# Reading a minibinder's interface with Sjogrens syndrome scleroderma autoantigen 1

The starting design is a 63-residue minibinder that lays a helix and several strands against Sjogrens syndrome scleroderma autoantigen 1 from Thermoprotei. All structures and binding outcomes here are computed estimates, and none has been measured.

Target sequence: MEAEVDPVKKMAELIKAGAVMLAETCPYPGCGLPLFRLKTGEVVCPVHGRVYLVKTEEEARAVKTSVSLAMTLDRIEERALMEMNAMLSERGEIDPTELIRWLEVVERVRRIKSVIASRPSSTK

Starting binder sequence: QTLFDRHLAAAARLGIPVRVITEPEDPDLRTIEYRDRGRRYIVVFFVDPDGPRPDLQFAFPLN

The predicted pose of the binder on its target:
Amino acid sequence: MEAEVDPVKKMAELIKAGAVMLAETCPYPGCGLPLFRLKTGEVVCPVHGRVYLVKTEEEARAVKTSVSLAMTLDRIEERALMEMNAMLSERGEIDPTELIRWLEVVERVRRIKSVIASRPSSTK
Amino acid sequence: QTLFDRHLAAAARLGIPVRVITEPEDPDLRTIEYRDRGRRYIVVFFVDPDGPRPDLQFAFPLN
């Protein structure tokens, strides 16, 4: 018995979900599968996941910087959720001011992440 | 193990030239530049060794 990865089946699933096959191929060495653009505008390899297609090295650096920022924001959000959960799990008093501060952190983080995820940084 | 490690191993087996770029400021990011059939790609990996999030890759065809 073998665990089967069927690229054809995965591609059919993507097309059924409304994805469009692109001329570009997956950059994973030896893969060669066509990339697909999802309805969301995201580009994926059927086997290897999300792919960003950019035209210039400056666009690539801007996306790399945005990815790094997104990682940091994710960690901040996770920490805020952990702190709020700890407050709620303790039998003692809850400081509403501290809770509100953490909620503001989460709200601001999510707003920034949405902006980063919704646009490429292109100046040309 | 990680998608990044698998990329490097695959490129080595196939003899595809790579350049690995790491940024000390962003230790959870790994970057590989490939040159394949006259096209350049940069693939950025979001690797979180302590978290449950899956590896993600971001490839940038640089023509």

The binder's first helix rests on target Tyr28 and Pro29, while its third strand covers target Pro27. Binder Ala59 pairs backbone to backbone with target Tyr52, and binder Phe46 and Phe58 lean on a target helix. Each candidate makes one change to the current lead, the best binder so far.

## Strands and helix around the target's loops

Does valine in place of Pro61 raise, lower or preserve predicted binding?

Prediction: It preserves it, and the starting design remains the lead. Proline only grazes target Leu53, Val54 and Lys55, whereas valine settles against Leu53. Binder Tyr34 gains a hydrogen bond to the backbone of target Pro27, but some packing on target Tyr28 and Pro29 disappears, perhaps cancelling the gains.

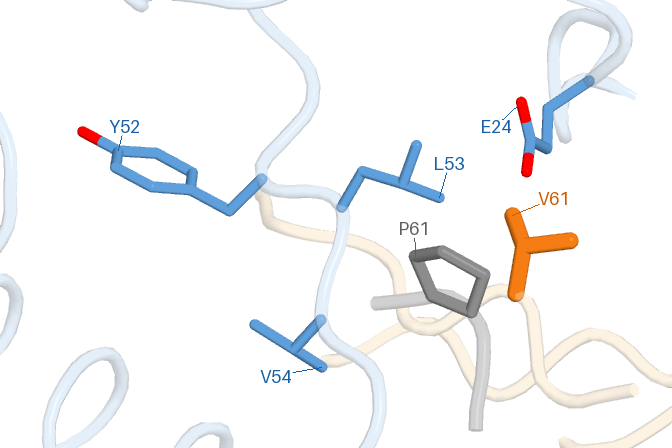
Valine (orange) in place of Pro61 (gray), with target Glu24, Tyr52, Leu53 and Val54 in blue. These views use one predicted model apiece and draw its polar contacts as dashes; the text follows the consensus of the predictions, so the two can differ.

Is isoleucine in place of Tyr41 expected to give a stronger binder, a weaker binder or no change?

Prediction: Essentially no change, so tyrosine stays. Either side chain covers target Pro27, suggesting that this contact needs no aromatic ring. Binder Tyr34 again gains its hydrogen bond, while binder Ile16 and Val43 lose touch with the target's prolines.

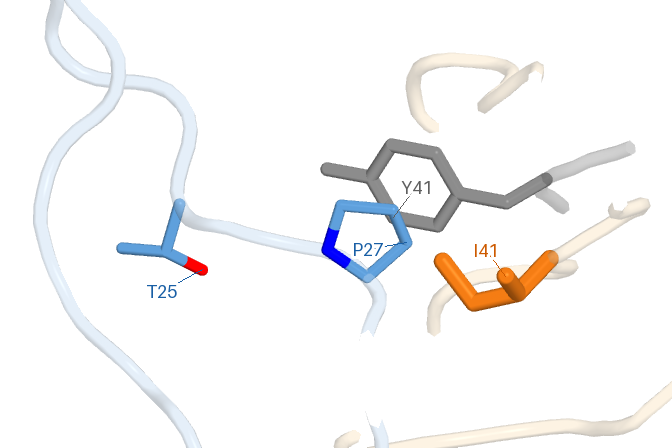
Isoleucine in place of Tyr41, with target Thr25 and Pro27.

How should asparagine in place of His7 rank against the current lead?

Prediction: Below it. Histidine lies against target Tyr28 and Pro29, and with asparagine no reliable bound arrangement emerges. A small amide may be a poor substitute for a flat ring against these cyclic side chains.

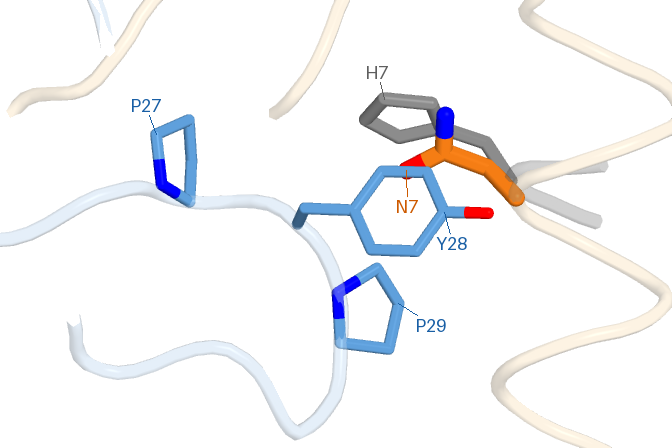
Asparagine in place of His7, with target Pro27, Tyr28 and Pro29.

Does leucine in place of Ala10 weaken or strengthen modelled binding?

Prediction: It weakens it greatly. Alanine's methyl group nestles against target Tyr28 and Pro29, and the leucine candidate cannot be placed with confidence. The helix probably sits too close to this loop to admit the larger side chain.

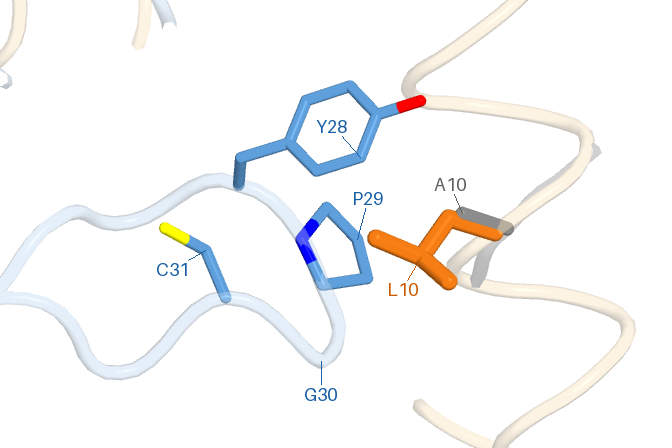
Leucine in place of Ala10, overlaid on the earlier design's pose, with target Tyr28, Pro29, Gly30 and Cys31.

## The binder's sheet and a neighbouring loop

In which direction does tryptophan in place of Phe58 push predicted binding?

Prediction: It stays about level, and phenylalanine is retained. Phenylalanine rests on target Tyr52 and Val67, while the bulkier tryptophan merely brushes target Arg50 and Tyr52. The binder shifts and sheds some packing on target Pro27 and Tyr28. The contacts do not explain why this costs so little.

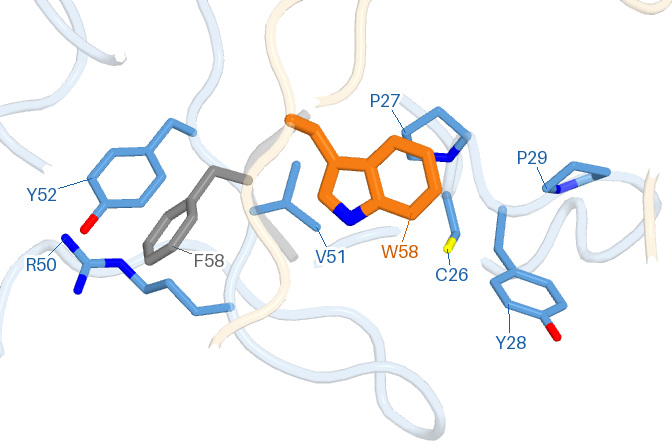
Tryptophan in place of Phe58, with target residues including Pro27, Arg50, Val51 and Tyr52.

Is computed binding raised, lowered or preserved by arginine in place of Ile42?

Prediction: It is raised greatly, and this candidate becomes the current lead. Neither side chain holds a consistent contact with the target, but the binder repositions. Its Asp26 forms a salt bridge with target Arg61, and its Tyr34 and Asp36 hydrogen-bond to the backbone of target Pro27 and Gly30, respectively. Binder Leu3 and Arg6 let go of target Tyr28. The benefit appears to be indirect, arising from the new placement.

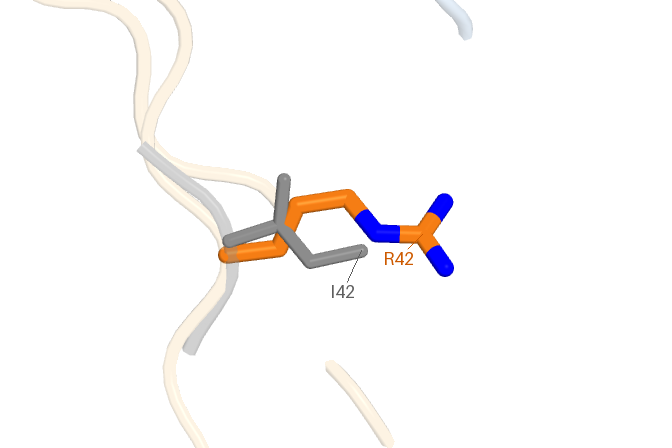
Arginine in place of Ile42, with the old binder overlaid on the new pose.

Where does arginine in place of Glu23 belong in the predictions: stronger binder, weaker binder or no change?

Prediction: Stronger binder, and the change joins Arg42 in the lead. Binder Glu23 pairs with target Lys64 in the starting design but has no regular partner after the repositioning. Arginine makes a salt bridge with target Glu57, so a long, positive side chain seems to suit this acidic end of the target helix.

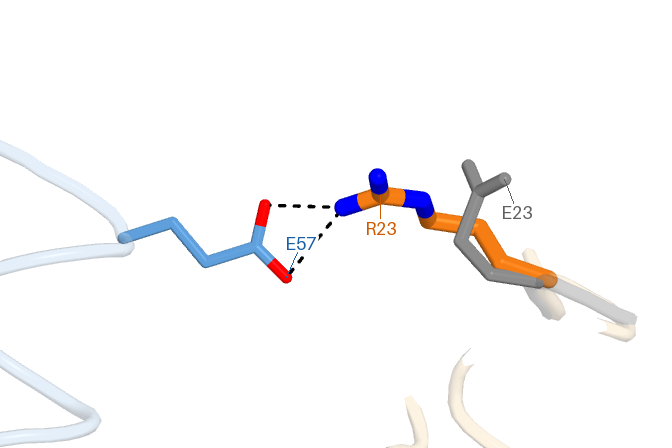
Arginine in place of Glu23, with target Glu57.

Where should glutamine in place of Phe60 rank relative to the current lead?

Prediction: Above it, and glutamine is carried forward. Phenylalanine lies along the target from Val54 to Glu57. Glutamine still touches Val54 and Thr56 and adds a hydrogen bond to the backbone of Lys55, which may explain why an amide suits this stretch. Binder Thr31 and Arg39 also gain hydrogen bonds to target Glu57 and Thr25, respectively. Binder Pro54 meets target Val67, while binder Pro61 leaves target Leu53.

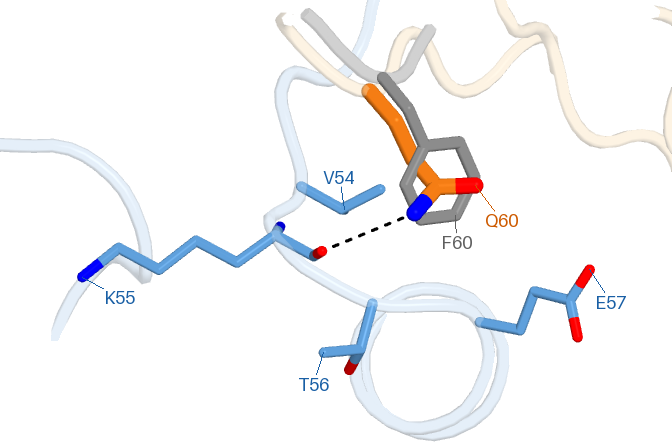
Glutamine in place of Phe60, with target Val54, Lys55, Thr56 and Glu57.

## Charged positions in the binder's helix and loop

Is methionine in place of Arg13 expected to weaken or strengthen binding?

Prediction: Neither, and the lead is unchanged. Arginine only skims target Tyr28, and methionine finds no lasting contact. This position probably lies too far out for a hydrophobic side chain to help.

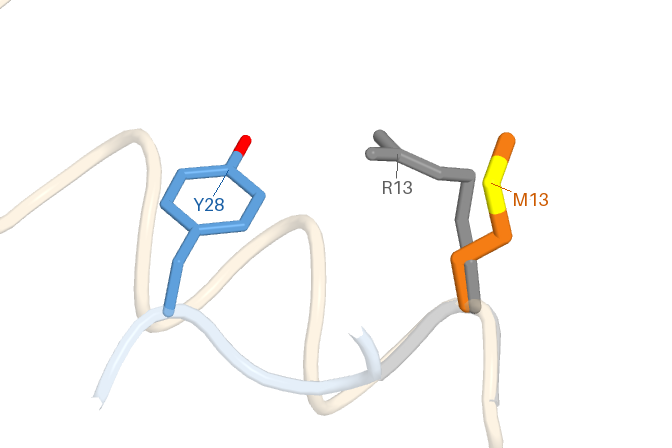
Methionine in place of Arg13, with target Tyr28.

Which way does lysine in place of Asp26 move modelled binding?

Prediction: It hardly moves, so aspartate stays. Aspartate pairs with target Arg61, whereas lysine turns to target Glu57 and Glu58. With both charges available on this helix, the reversal appears to trade one favorable pairing for another. Elsewhere, binder Arg39 still touches target Thr25 but loses its hydrogen bond, and some packing on target Pro29 and Thr56 goes.

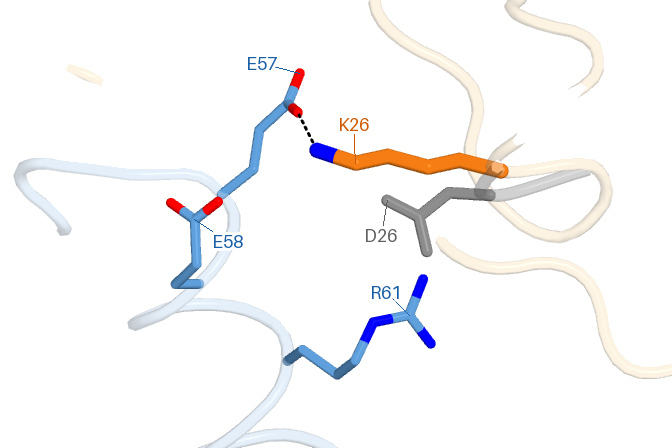
Lysine in place of Asp26, with target Glu57, Glu58 and Arg61.

## The target helix and the segment leading into it

Does proline in place of Phe46 raise, lower or preserve expected binding?

Prediction: It lowers it sharply. In the current lead, phenylalanine lies across target Ala60, Arg61 and Lys64, and the proline candidate has no dependable placement. Proline removes that broad ring and also lacks a backbone amide hydrogen, so it may disturb both the interface and the binder's own strand.

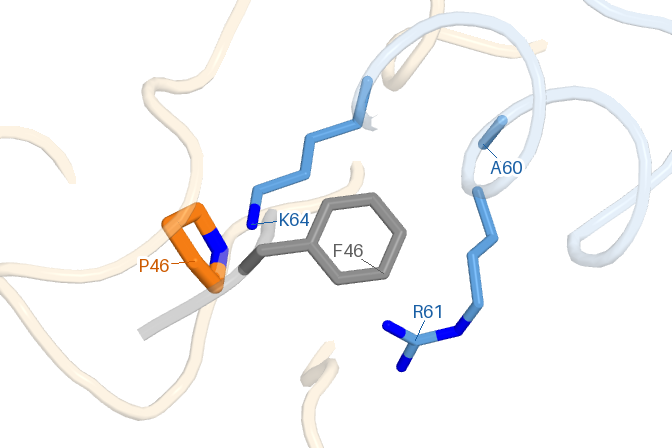
Proline in place of Phe46, overlaid on the earlier design's pose, with target Ala60, Arg61 and Lys64.

Does leucine's replacement, with phenylalanine in place of Leu56, give a stronger, weaker or unchanged binder in the model?

Prediction: A weaker binder. Both side chains touch target Tyr52 and Val67. With phenylalanine, however, binder Tyr34, Asp36 and Arg39 lose their hydrogen bonds to the target, although some packing on target Tyr28 and Pro29 returns. The larger ring may subtly alter how the rest of the interface fits.

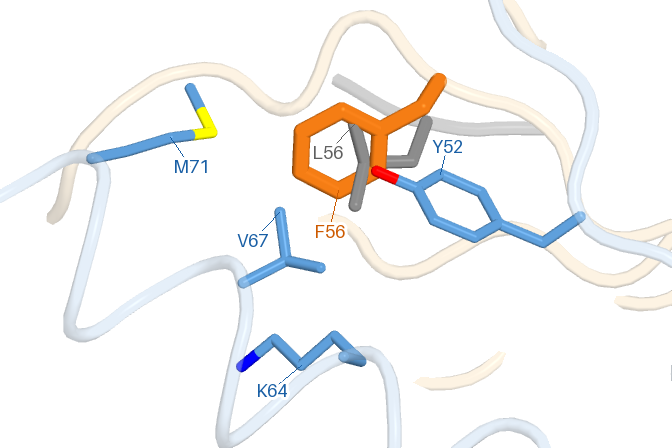
Phenylalanine in place of Leu56, with target Tyr52, Lys64, Val67 and Met71.

How should lysine in place of Leu56 rank against the current lead?

Prediction: Far below it. Lysine gives up leucine's contacts with target Tyr52 and Val67 and finds no stable replacement. The binder shifts, and among other losses its Pro54 parts from target Val67. A charged side chain seems poorly suited to this hydrophobic patch.

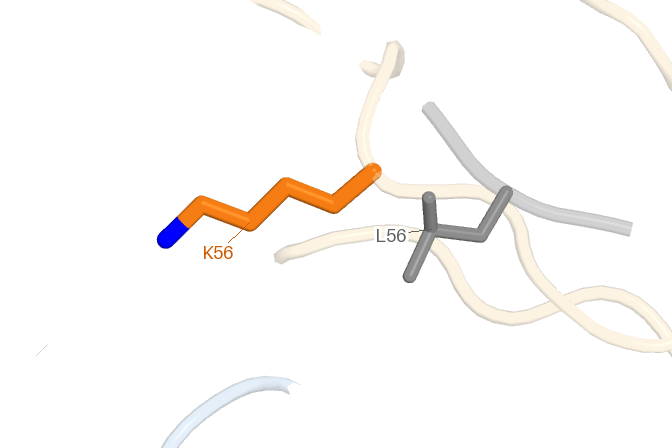
Lysine in place of Leu56, with the old binder overlaid on the new pose.

Does tyrosine in place of Gln60 weaken or strengthen predicted binding?

Prediction: It weakens it greatly. Tyrosine spreads over the target from Val54 to Glu57, exchanging glutamine's hydrogen bond to the Lys55 backbone for bonds to the Thr56 and Glu57 backbone. These local contacts do not explain the drop. Binder Pro54 leaves target Val67 and Ser68, and binder Arg39 loses its hydrogen bond to target Thr25, so accommodating the ring may carry a cost elsewhere.

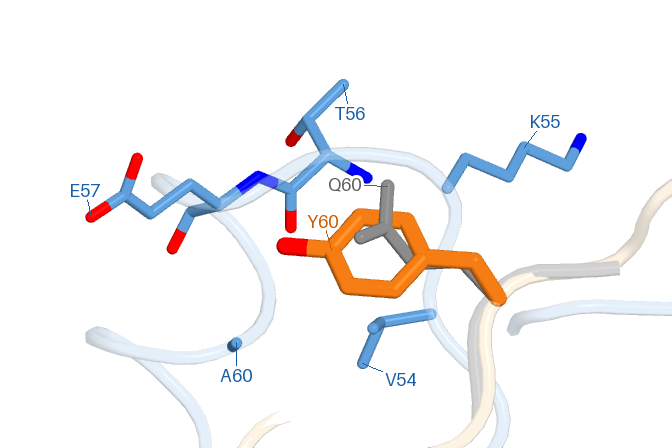
Tyrosine in place of Gln60, with target Val54, Lys55, Thr56, Glu57 and Ala60.

## The binder helix over target Pro29

In which direction does leucine in place of His7 push computed binding?

Prediction: Steeply downward. Histidine still rests on target Tyr28 and Pro29 in the lead, while leucine yields no trustworthy model of the complex. Since polar asparagine and hydrophobic leucine both fall short, histidine's ring shape may matter more than polarity alone.

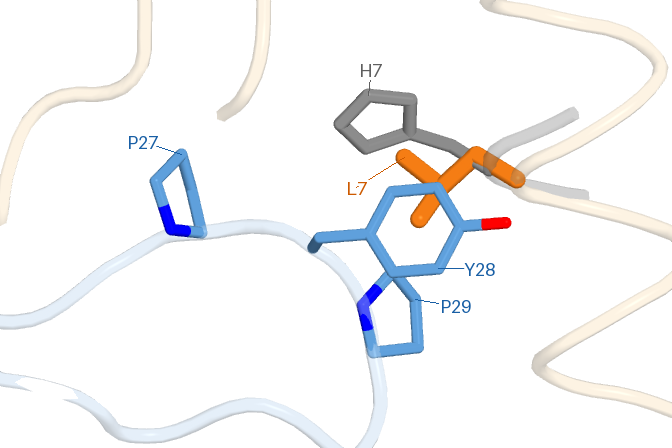
Leucine in place of His7, overlaid on the earlier design's pose, with target Pro27, Tyr28 and Pro29.

Does arginine in place of Leu14 raise, lower or preserve modelled binding?

Prediction: It preserves it, and leucine stays. Arginine keeps leucine's contact with target Pro29 and also reaches target Gly30. Its hydrocarbon stem can plausibly stand in for leucine while its charged tip stays in water.

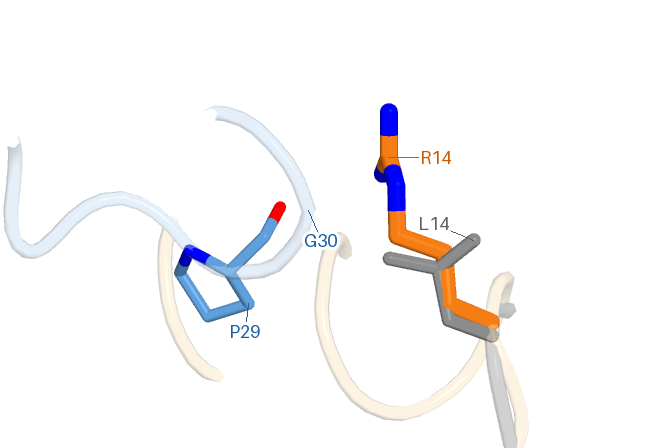
Arginine in place of Leu14, with target Pro29 and Gly30.

## The interface as a whole

The best design carries arginine in place of Ile42, arginine in place of Glu23 and glutamine in place of Phe60. It ranks far above the start in predicted binding, and its interface is modelled with confidence.

Final binder sequence: QTLFDRHLAAAARLGIPVRVITRPEDPDLRTIEYRDRGRRYRVVFFVDPDGPRPDLQFAQPLN

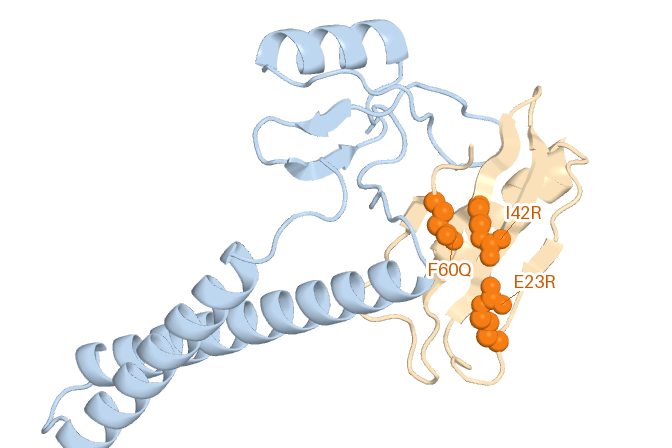
The final complex, with the target in pale blue, the binder in pale orange and the changed side chains Arg23, Arg42 and Gln60 as orange spheres.

Against target Tyr28 and Pro29, the predictions favor histidine's ring at binder position 7 and a small alanine at 10. Along the target helix, they favor phenylalanine at binder position 46 and leucine at 56. Between these patches, binder Ala59 pairs with the backbone of target Tyr52 and Val54, and the flexible amide of binder Gln60 does better than either aromatic side chain tried.

The predictions also favor arginine at binder positions 23 and 42. Both form salt bridges with target Glu57 in the final complex, although the benefit of Arg42 first appears without that contact. Binder positions 13, 14, 26, 41, 58 and 61 each tolerate the one alternative tried. The choices to avoid, on these predictions, are asparagine or leucine at 7, added bulk at 10, proline at 46, a large ring or positive charge at 56, and an aromatic ring at 60.